# Designing a helical binder for a WXG100 family protein

The binder covers a long, mostly helical face of its target, a WXG100 family type VII secretion target protein from Chloroflexota. Nonpolar side chains run the length of this face, bordered by polar and charged ones. The binder is a 70-residue miniprotein with two helices.

Target sequence: MTEITVVDFNATESGAMTLIDVFENLQKQIAMIAFAMDHISETGRGEWIEALQDDMENLMDQIDNASVVAVELSEFLLNMVVTFRGYLTVDDDFGEDF

Starting binder: MKLEELKEALAEAVENIEDAIKEIEDIIEEALENGDDEDLAEELAGQVAEIASNVSKISYLLVYSSSEEE

In silico complex, binder last:
Amino acid sequence: MTEITVVDFNATESGAMTLIDVFENLQKQIAMIAFAMDHISETGRGEWIEALQDDMENLMDQIDNASVVAVELSEFLLNMVVTFRGYLTVDDDFGEDF
Amino acid sequence: MKLEELKEALAEAVENIEDAIKEIEDIIEEALENGDDEDLAEELAGQVAEIASNVSKISYLLVYSSSEEE
């Protein structure tokens, strides 16, 4: 009970939105690289490019998997912020009127 | 699902991303050492470094969102 964490609800809301933006940017960046590498691979350049393509596809899969968790976390944080703001508002005003 | 379980799941997923990035960086570094397509390898290294920087931002958000309230 002494471990109650003080939460800045505005910072938490902003962080949840930023988390989603970061994953969207990651997905865009990896898609651009994958597109460029497809063209290079067609030219038959080096075995290192072909090996890299497999690893880039794995990275894209890992980013996609992580983005699912990030969406769930973001939704949890945003719901938490809404809920706690409701509690604080009710606590402050309840003693006066409905 | 609890907040801490979600944070731990994301942290584990980020670690998997970081591991995949490391494997990619190793391949690119080897290509640079061998002199294979140096201009291309340097361009890819730059793009991967930017991805790694964005991944580090996720780790920062996970750690500081719960303790950086002050």
């Amino acid at each position: 009970m002494t471990e109650i964490t003080v939460v800045d609800f505005n910072a938490t809301e902003s962080g949840a939105m930023t988390l989603i933006d970061v994953f969207e940017n990651l997905q865009k960046q990896i898609a651009m690289i994958a597109f460029a590498m497809d063209h290079i691979s067609e030219t038959g350049r080096g075995e290192w490019i072909e090996a890299l393509q497999d690893d880039m596809e794995n990275l894209m899969d890992q980013i996609d998997n992580a983005s699912v968790v990030a969406v769930e976390l973001s939704e949890f944080l945003l719901n938490m912020v809404v809920t706690f703001r409701g509690y604080l508002t009710v606590d402050d005003d309840f003693g006066e009127d409905f | 699902m609890k907040l801490e379980e979600l944070k731990e799941a994301l942290a584990e997923a980020v670690e998997n991303i970081e591991d995949a990035i490391k494997e990619i960086e190793d391949i690119i570094e080897e290509a640079l050492e061998n002199g294979d397509d140096e201009d291309l390898a340097e361009e890819l290294a730059g793009q991967v470094a930017e991805i790694a920087s964005n991944v580090s931002k996720i780790s920062y958000l996970l750690v500081y969102s719960s303790s950086e309230e002050e």

All structures and outcomes here come from computational prediction, and none has been tested experimentally. Substitutions are always in the binder, and each trial is compared with the baseline, the best design so far.

## The middle of the interface

Q: What does I24T/K57L/S67K do in trial 1?

A: The predicted effect is positive, and this becomes the baseline. Ile24, on the binder's first helix, lay against target Leu52, Asp55, Met56 and Leu59. Thr24 keeps the Met56 contact and hydrogen-bonds to Asp55, so a small hydroxyl side chain may suit this polar edge. Binder Leu57 meets target Val22 as lysine did, and binder position 67 still makes no lasting contact.

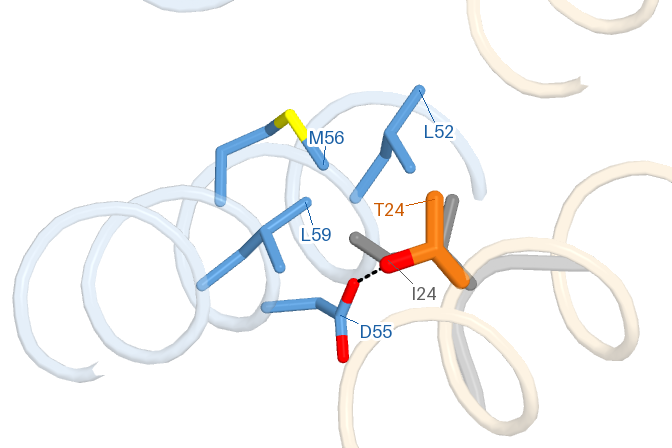
I24T beside target Leu52, Asp55, Met56 and Leu59, with the old side chain gray, the new one orange and target residues blue. Here and below, any dashes link polar atoms that lie close in one sampled model; a bond that most other predictions lack is treated as absent in the text.

Q: How does T24Y/V55Y fare in trial 2?

A: It is far inferior by the score, and the model cannot place the binder reliably. Binder Thr24 bonded to target Asp55, while binder Val55, on the second helix, rested on target Leu26. Two added rings may overcrowd the interface.

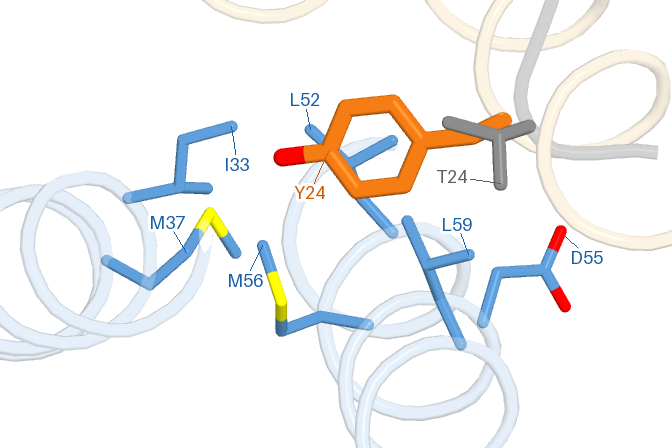
T24Y with target Leu52, Asp55, Met56 and Leu59.

## Around target Leu59, Gln62 and Trp48

Q: What follows from A20L/L40F/E50D in trial 3?

A: Predicted binding weakens sharply, with no dependable pose. Binder Ala20 sat against target Leu59, and binder Leu40 against target Ile40 and Trp48. Both sites may lack room for more bulk. Binder Glu50 only grazed target Gln29.

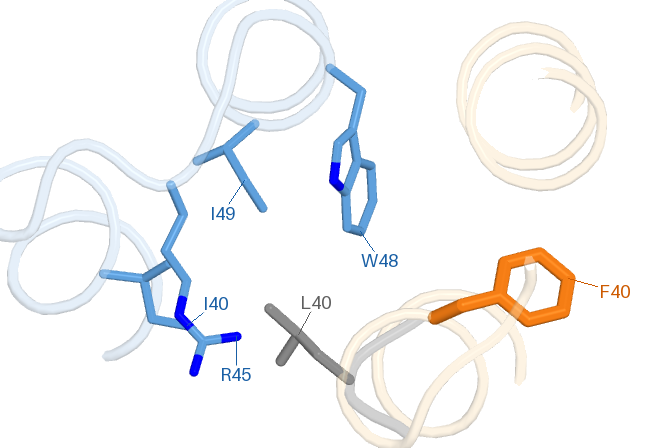
L40F overlaid on the baseline pose, near target Ile40 and Trp48.

Q: Trial 4 makes N16Q/I28G. What happens?

A: The predicted effect is strongly negative, and the binder's position becomes uncertain. Binder Asn16 hardly reached target Gln62, but binder Ile28 contacted target Leu52. Glycine removes that side chain and tends to loosen helices, making it the likelier cause.

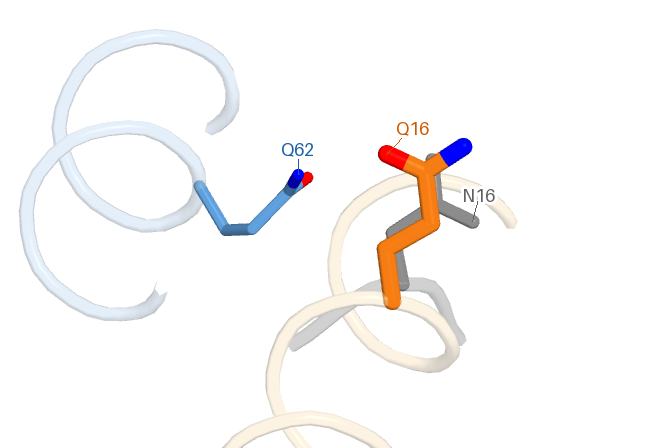
N16Q next to target Gln62.

Q: What about D37Q/L40A in trial 5?

A: This pair is predicted to weaken binding greatly, leaving no trustworthy pose. Asp37, in the binder's loop, formed a salt bridge with target Arg45, which neutral glutamine cannot reproduce. Alanine at binder position 40 probably also leaves a gap beside target Ile40 and Trp48.

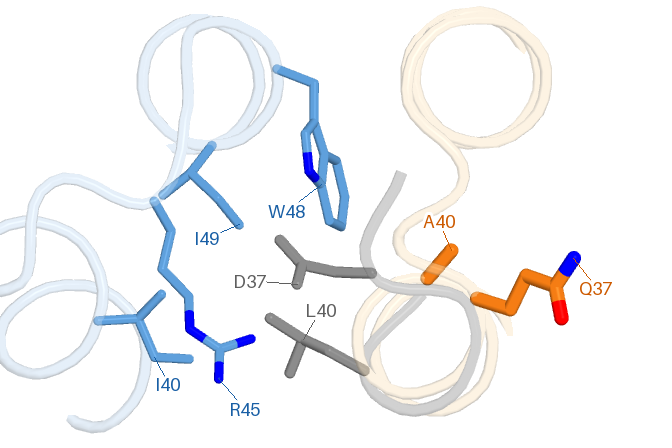
D37Q and L40A superposed on the baseline pose, with target Ile40, Arg45 and Trp48.

## The helix ends and the nonpolar stripe

Q: How does L3T/L61Y compare in trial 6?

A: It is inferior by the score. Binder Leu3 touched target Phe76 and Leu77, whereas the shorter, more polar threonine reaches only Phe76. Binder Tyr61 keeps target Leu19 but trades Thr18 for Gly15. Leucine may fit these patches more closely.

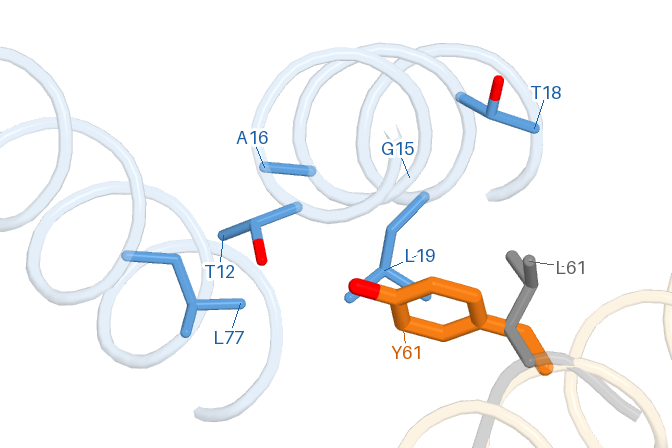
L61Y among target Gly15, Thr18 and Leu19.

Q: What does N16Q/T24W/N54I bring in trial 7?

A: The predicted effect is negative. Binder Trp24 spreads across target Ile30, Ile33, Leu52, Asp55, Met56 and Leu59, but threonine's hydrogen bond to Asp55 is gone. Binder Ile54 meets target Val22, Asn25 and Leu26, giving up asparagine's bond to Gln29. Binder Gln16 still just brushes target Gln62. The broader packing apparently does not make up for the lost polar partners.

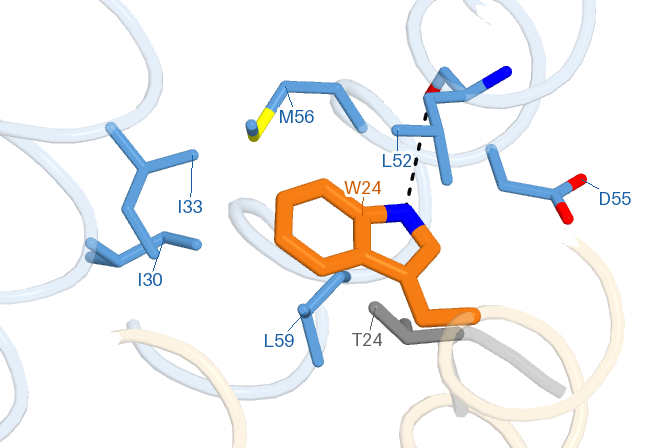
T24W with target Ile30, Ile33, Leu52, Asp55, Met56 and Leu59.

Q: What comes of I27E/L40V/L57F in trial 8?

A: The variant scores far below the baseline and has no reliable placement. Binder Ile27 lay on target Ala51, Leu52 and Asp55, where glutamate could be repelled by the aspartate. Binder Val40 offers less reach toward target Trp48, and binder Phe57 adds bulk at the position facing target Val22.

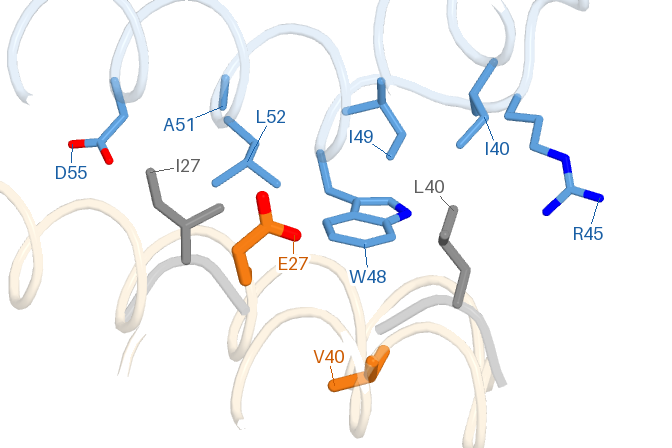
L40V and I27E set onto the baseline pose, near target Ile40, Trp48, Leu52 and Asp55.

Q: And L6H/L10F/L40A in trial 9?

A: Binding is predicted to be much weaker, and the pose is unresolved. Binder Leu6 contacted target Glu72, Leu73 and Phe76, while binder Leu10 nestled among target Leu19, Phe23, Val69 and Ala70. A polar histidine and a rigid phenyl ring may suit these sites poorly, although binder Leu40 is shortened too.

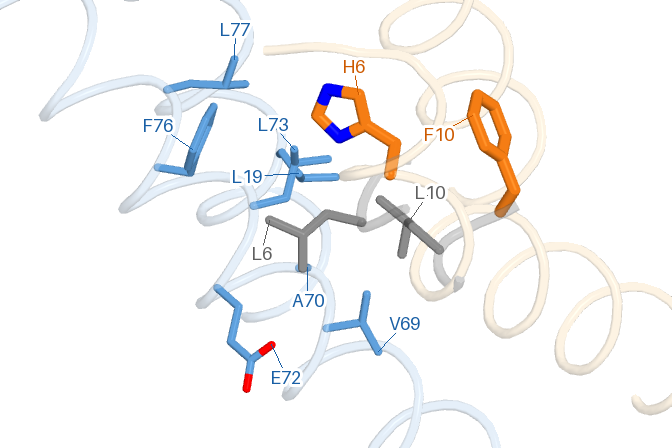
L10F and L6H overlaid on the baseline pose, with target Leu19, Val69, Leu73 and Phe76.

## The binder's loop, tail and flanking helices

Q: What is the effect of L44S/E69D/E70I in trial 10?

A: It is predicted to weaken binding. Binder Leu44 leaned on target Trp48, whereas serine merely skims Ile40 and Leu52. In the binder's previously unengaged tail, Asp69 grazes target Val7 and Ile70 meets target Leu77. Binder Thr24 also loses its hydrogen bond. The tail contacts seem a poor exchange for these losses.

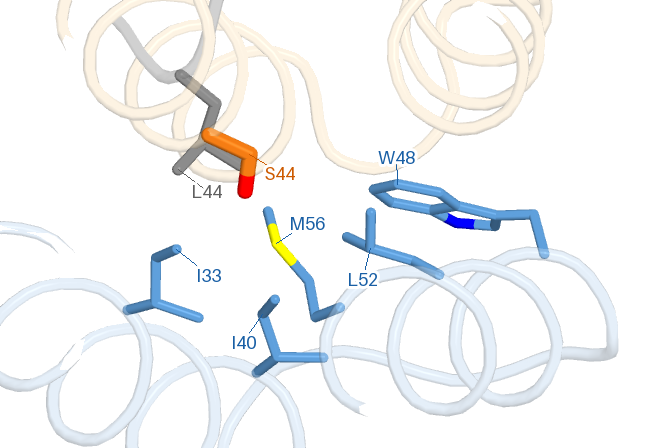
L44S near target Ile40, Trp48 and Leu52.

Q: Where does L10E/D36L/L57F lead in trial 11?

A: The predicted effect is heavily negative, and the binder docks differently. Binder Glu10 leaves leucine's nonpolar pocket for target Trp48 and Leu52, close to the like-charged Asp55. Binder position 36 moves from target Trp48 to Leu77, and binder position 57 loses target Val22. The cost of burying a charge could explain the rearrangement.

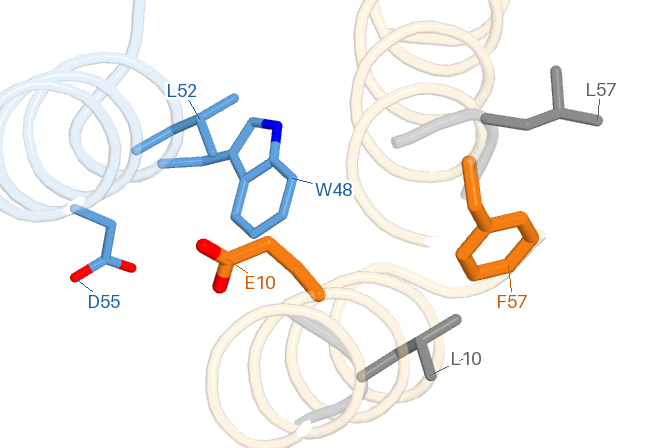
L10E and L57F with the old binder laid onto the new pose, showing target Trp48, Leu52 and Asp55.

Q: How does I17T/A31I/D36F do in trial 12?

A: It scores below the baseline and adopts a different pose. Binder position 17 shifts from target Gln62, Ile63 and Ala66 to Leu59. Binder Ile31 and Phe36 land on target Leu73 and Leu77 respectively, where the original residues both touched Trp48. A greasier loop region may favor this competing arrangement.

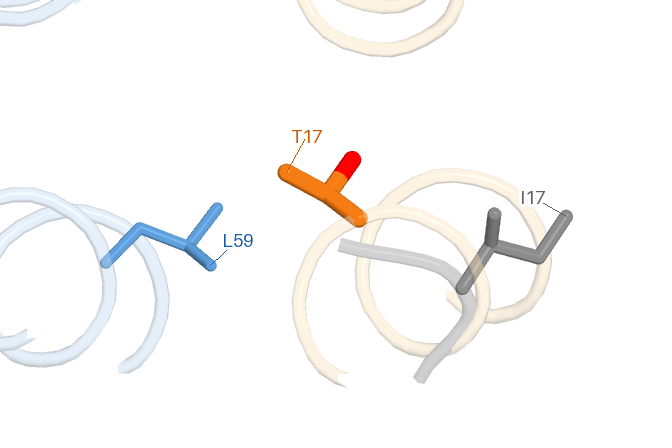
I17T by target Leu59, with the old binder superposed on the new pose.

Q: What does L3V/I28W/I58D produce in trial 13?

A: Predicted binding falls steeply, and no pose is convincing. Binder Ile58 sat among target Leu19, Val22 and Phe23, a poor environment for aspartate's charge. Binder Trp28 may also crowd target Leu52, and binder Val3 has less reach toward target Phe76 and Leu77.

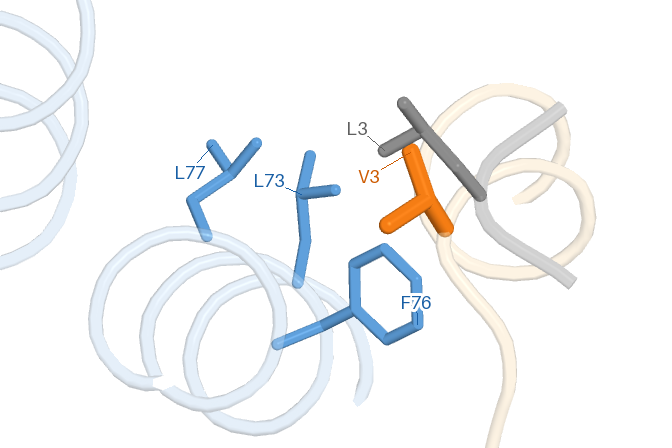
L3V placed on the baseline pose, beside target Leu73, Phe76 and Leu77.

## The first helix and the interface edges

Q: What results from K2S/A13G in trial 14?

A: The variant is superior by the score and replaces the baseline. Binder position 2 has no persistent target contact before or after. Binder Gly13 only brushes target Ala66, where alanine rested against it. Binder Leu10 loses target Val69, and binder Ile27 loses target Ala51. These contacts do not explain the gain.

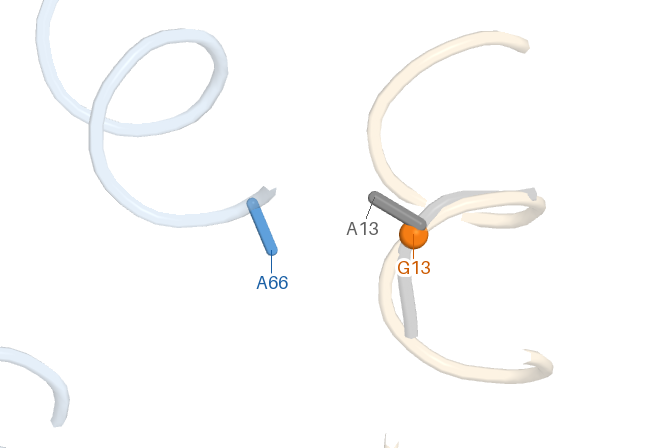
A13G opposite target Ala66.

Q: How does A9D/L10W turn out in trial 15?

A: It is predicted to weaken binding substantially. Binder Asp9 keeps alanine's contact with target Val69, but puts a charge against that nonpolar side chain. Binder Trp10 retains target Leu19, Phe23 and Ala70 and adds Ala66. Meanwhile, binder Val55, Leu57 and Leu61 lose target Leu26, Val22 and Leu19 respectively, suggesting that the large ring levers the second helix away.

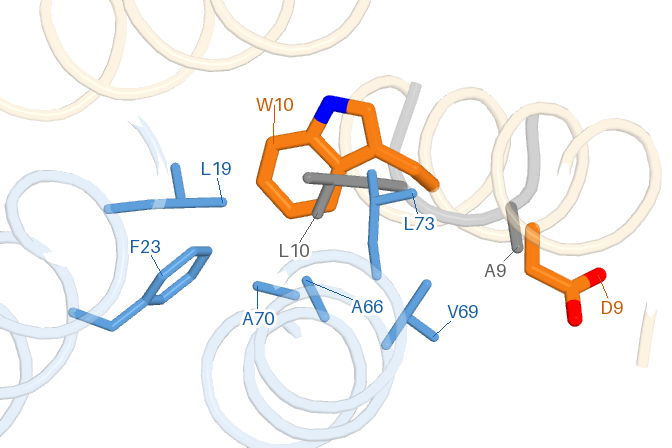
L10W and A9D with target Leu19, Phe23, Ala66, Val69 and Ala70.

Q: What does I27T/N54M/S56D do in trial 16?

A: It is predicted to strengthen binding and is carried forward. Binder Ile27 lay against target Leu52 and Asp55. Thr27 keeps Leu52, adds Ala51 and takes over the Asp55 hydrogen bond from binder Thr24. Binder Met54 gives up asparagine's bond to target Gln29 but rests on Asn25 and Leu26, perhaps helped by its flexibility. Binder position 56 stays clear of the target.

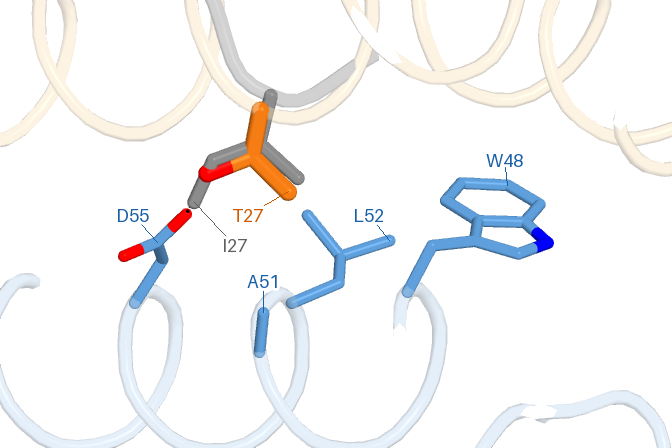
I27T beside target Trp48, Ala51, Leu52 and Asp55.

## What this target wants from a binder

The best design combines the substitutions of trials 1, 14 and 16. It is far superior to the start by the score, and its interface is predicted with confidence.

Final binder: MSLEELKEALAEGVENIEDAIKETEDTIEEALENGDDEDLAEELAGQVAEIASMVDLISYLLVYSSKEEE

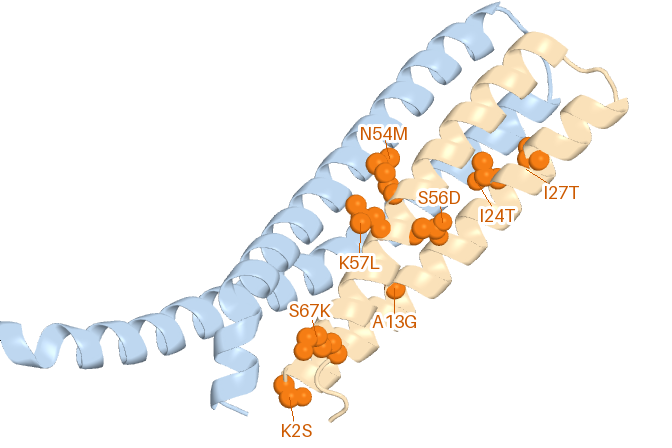
The final complex, with the target pale blue, the binder pale orange and side chains that differ from the start as orange spheres.

Every trial changed several residues, so lessons about single positions remain inferences.

The predictions favor aliphatic side chains along the target's nonpolar stripe. Binder Leu3 and Leu6 cover target Phe76, binder Leu10 and Ile58 meet target Leu19 and Phe23, and binder Ile17 and Ile28 contact target Ile63 and Leu52 respectively. Binder Leu40 and Leu44 flank target Trp48. Every variant that replaced Leu10 or Leu40 scored far lower.

At the edges, the predictions favor threonine at binder positions 24 and 27 near target Asp55, aspartate at binder position 37 facing target Arg45, and leucine and methionine at binder positions 57 and 54.

They disfavor charges in nonpolar pockets, acidic residues next to target Asp55, aromatic rings at binder positions 10, 24 and 40, and greasy replacements for binder Asp36. A side chain that touches more of the target does not necessarily improve predicted binding.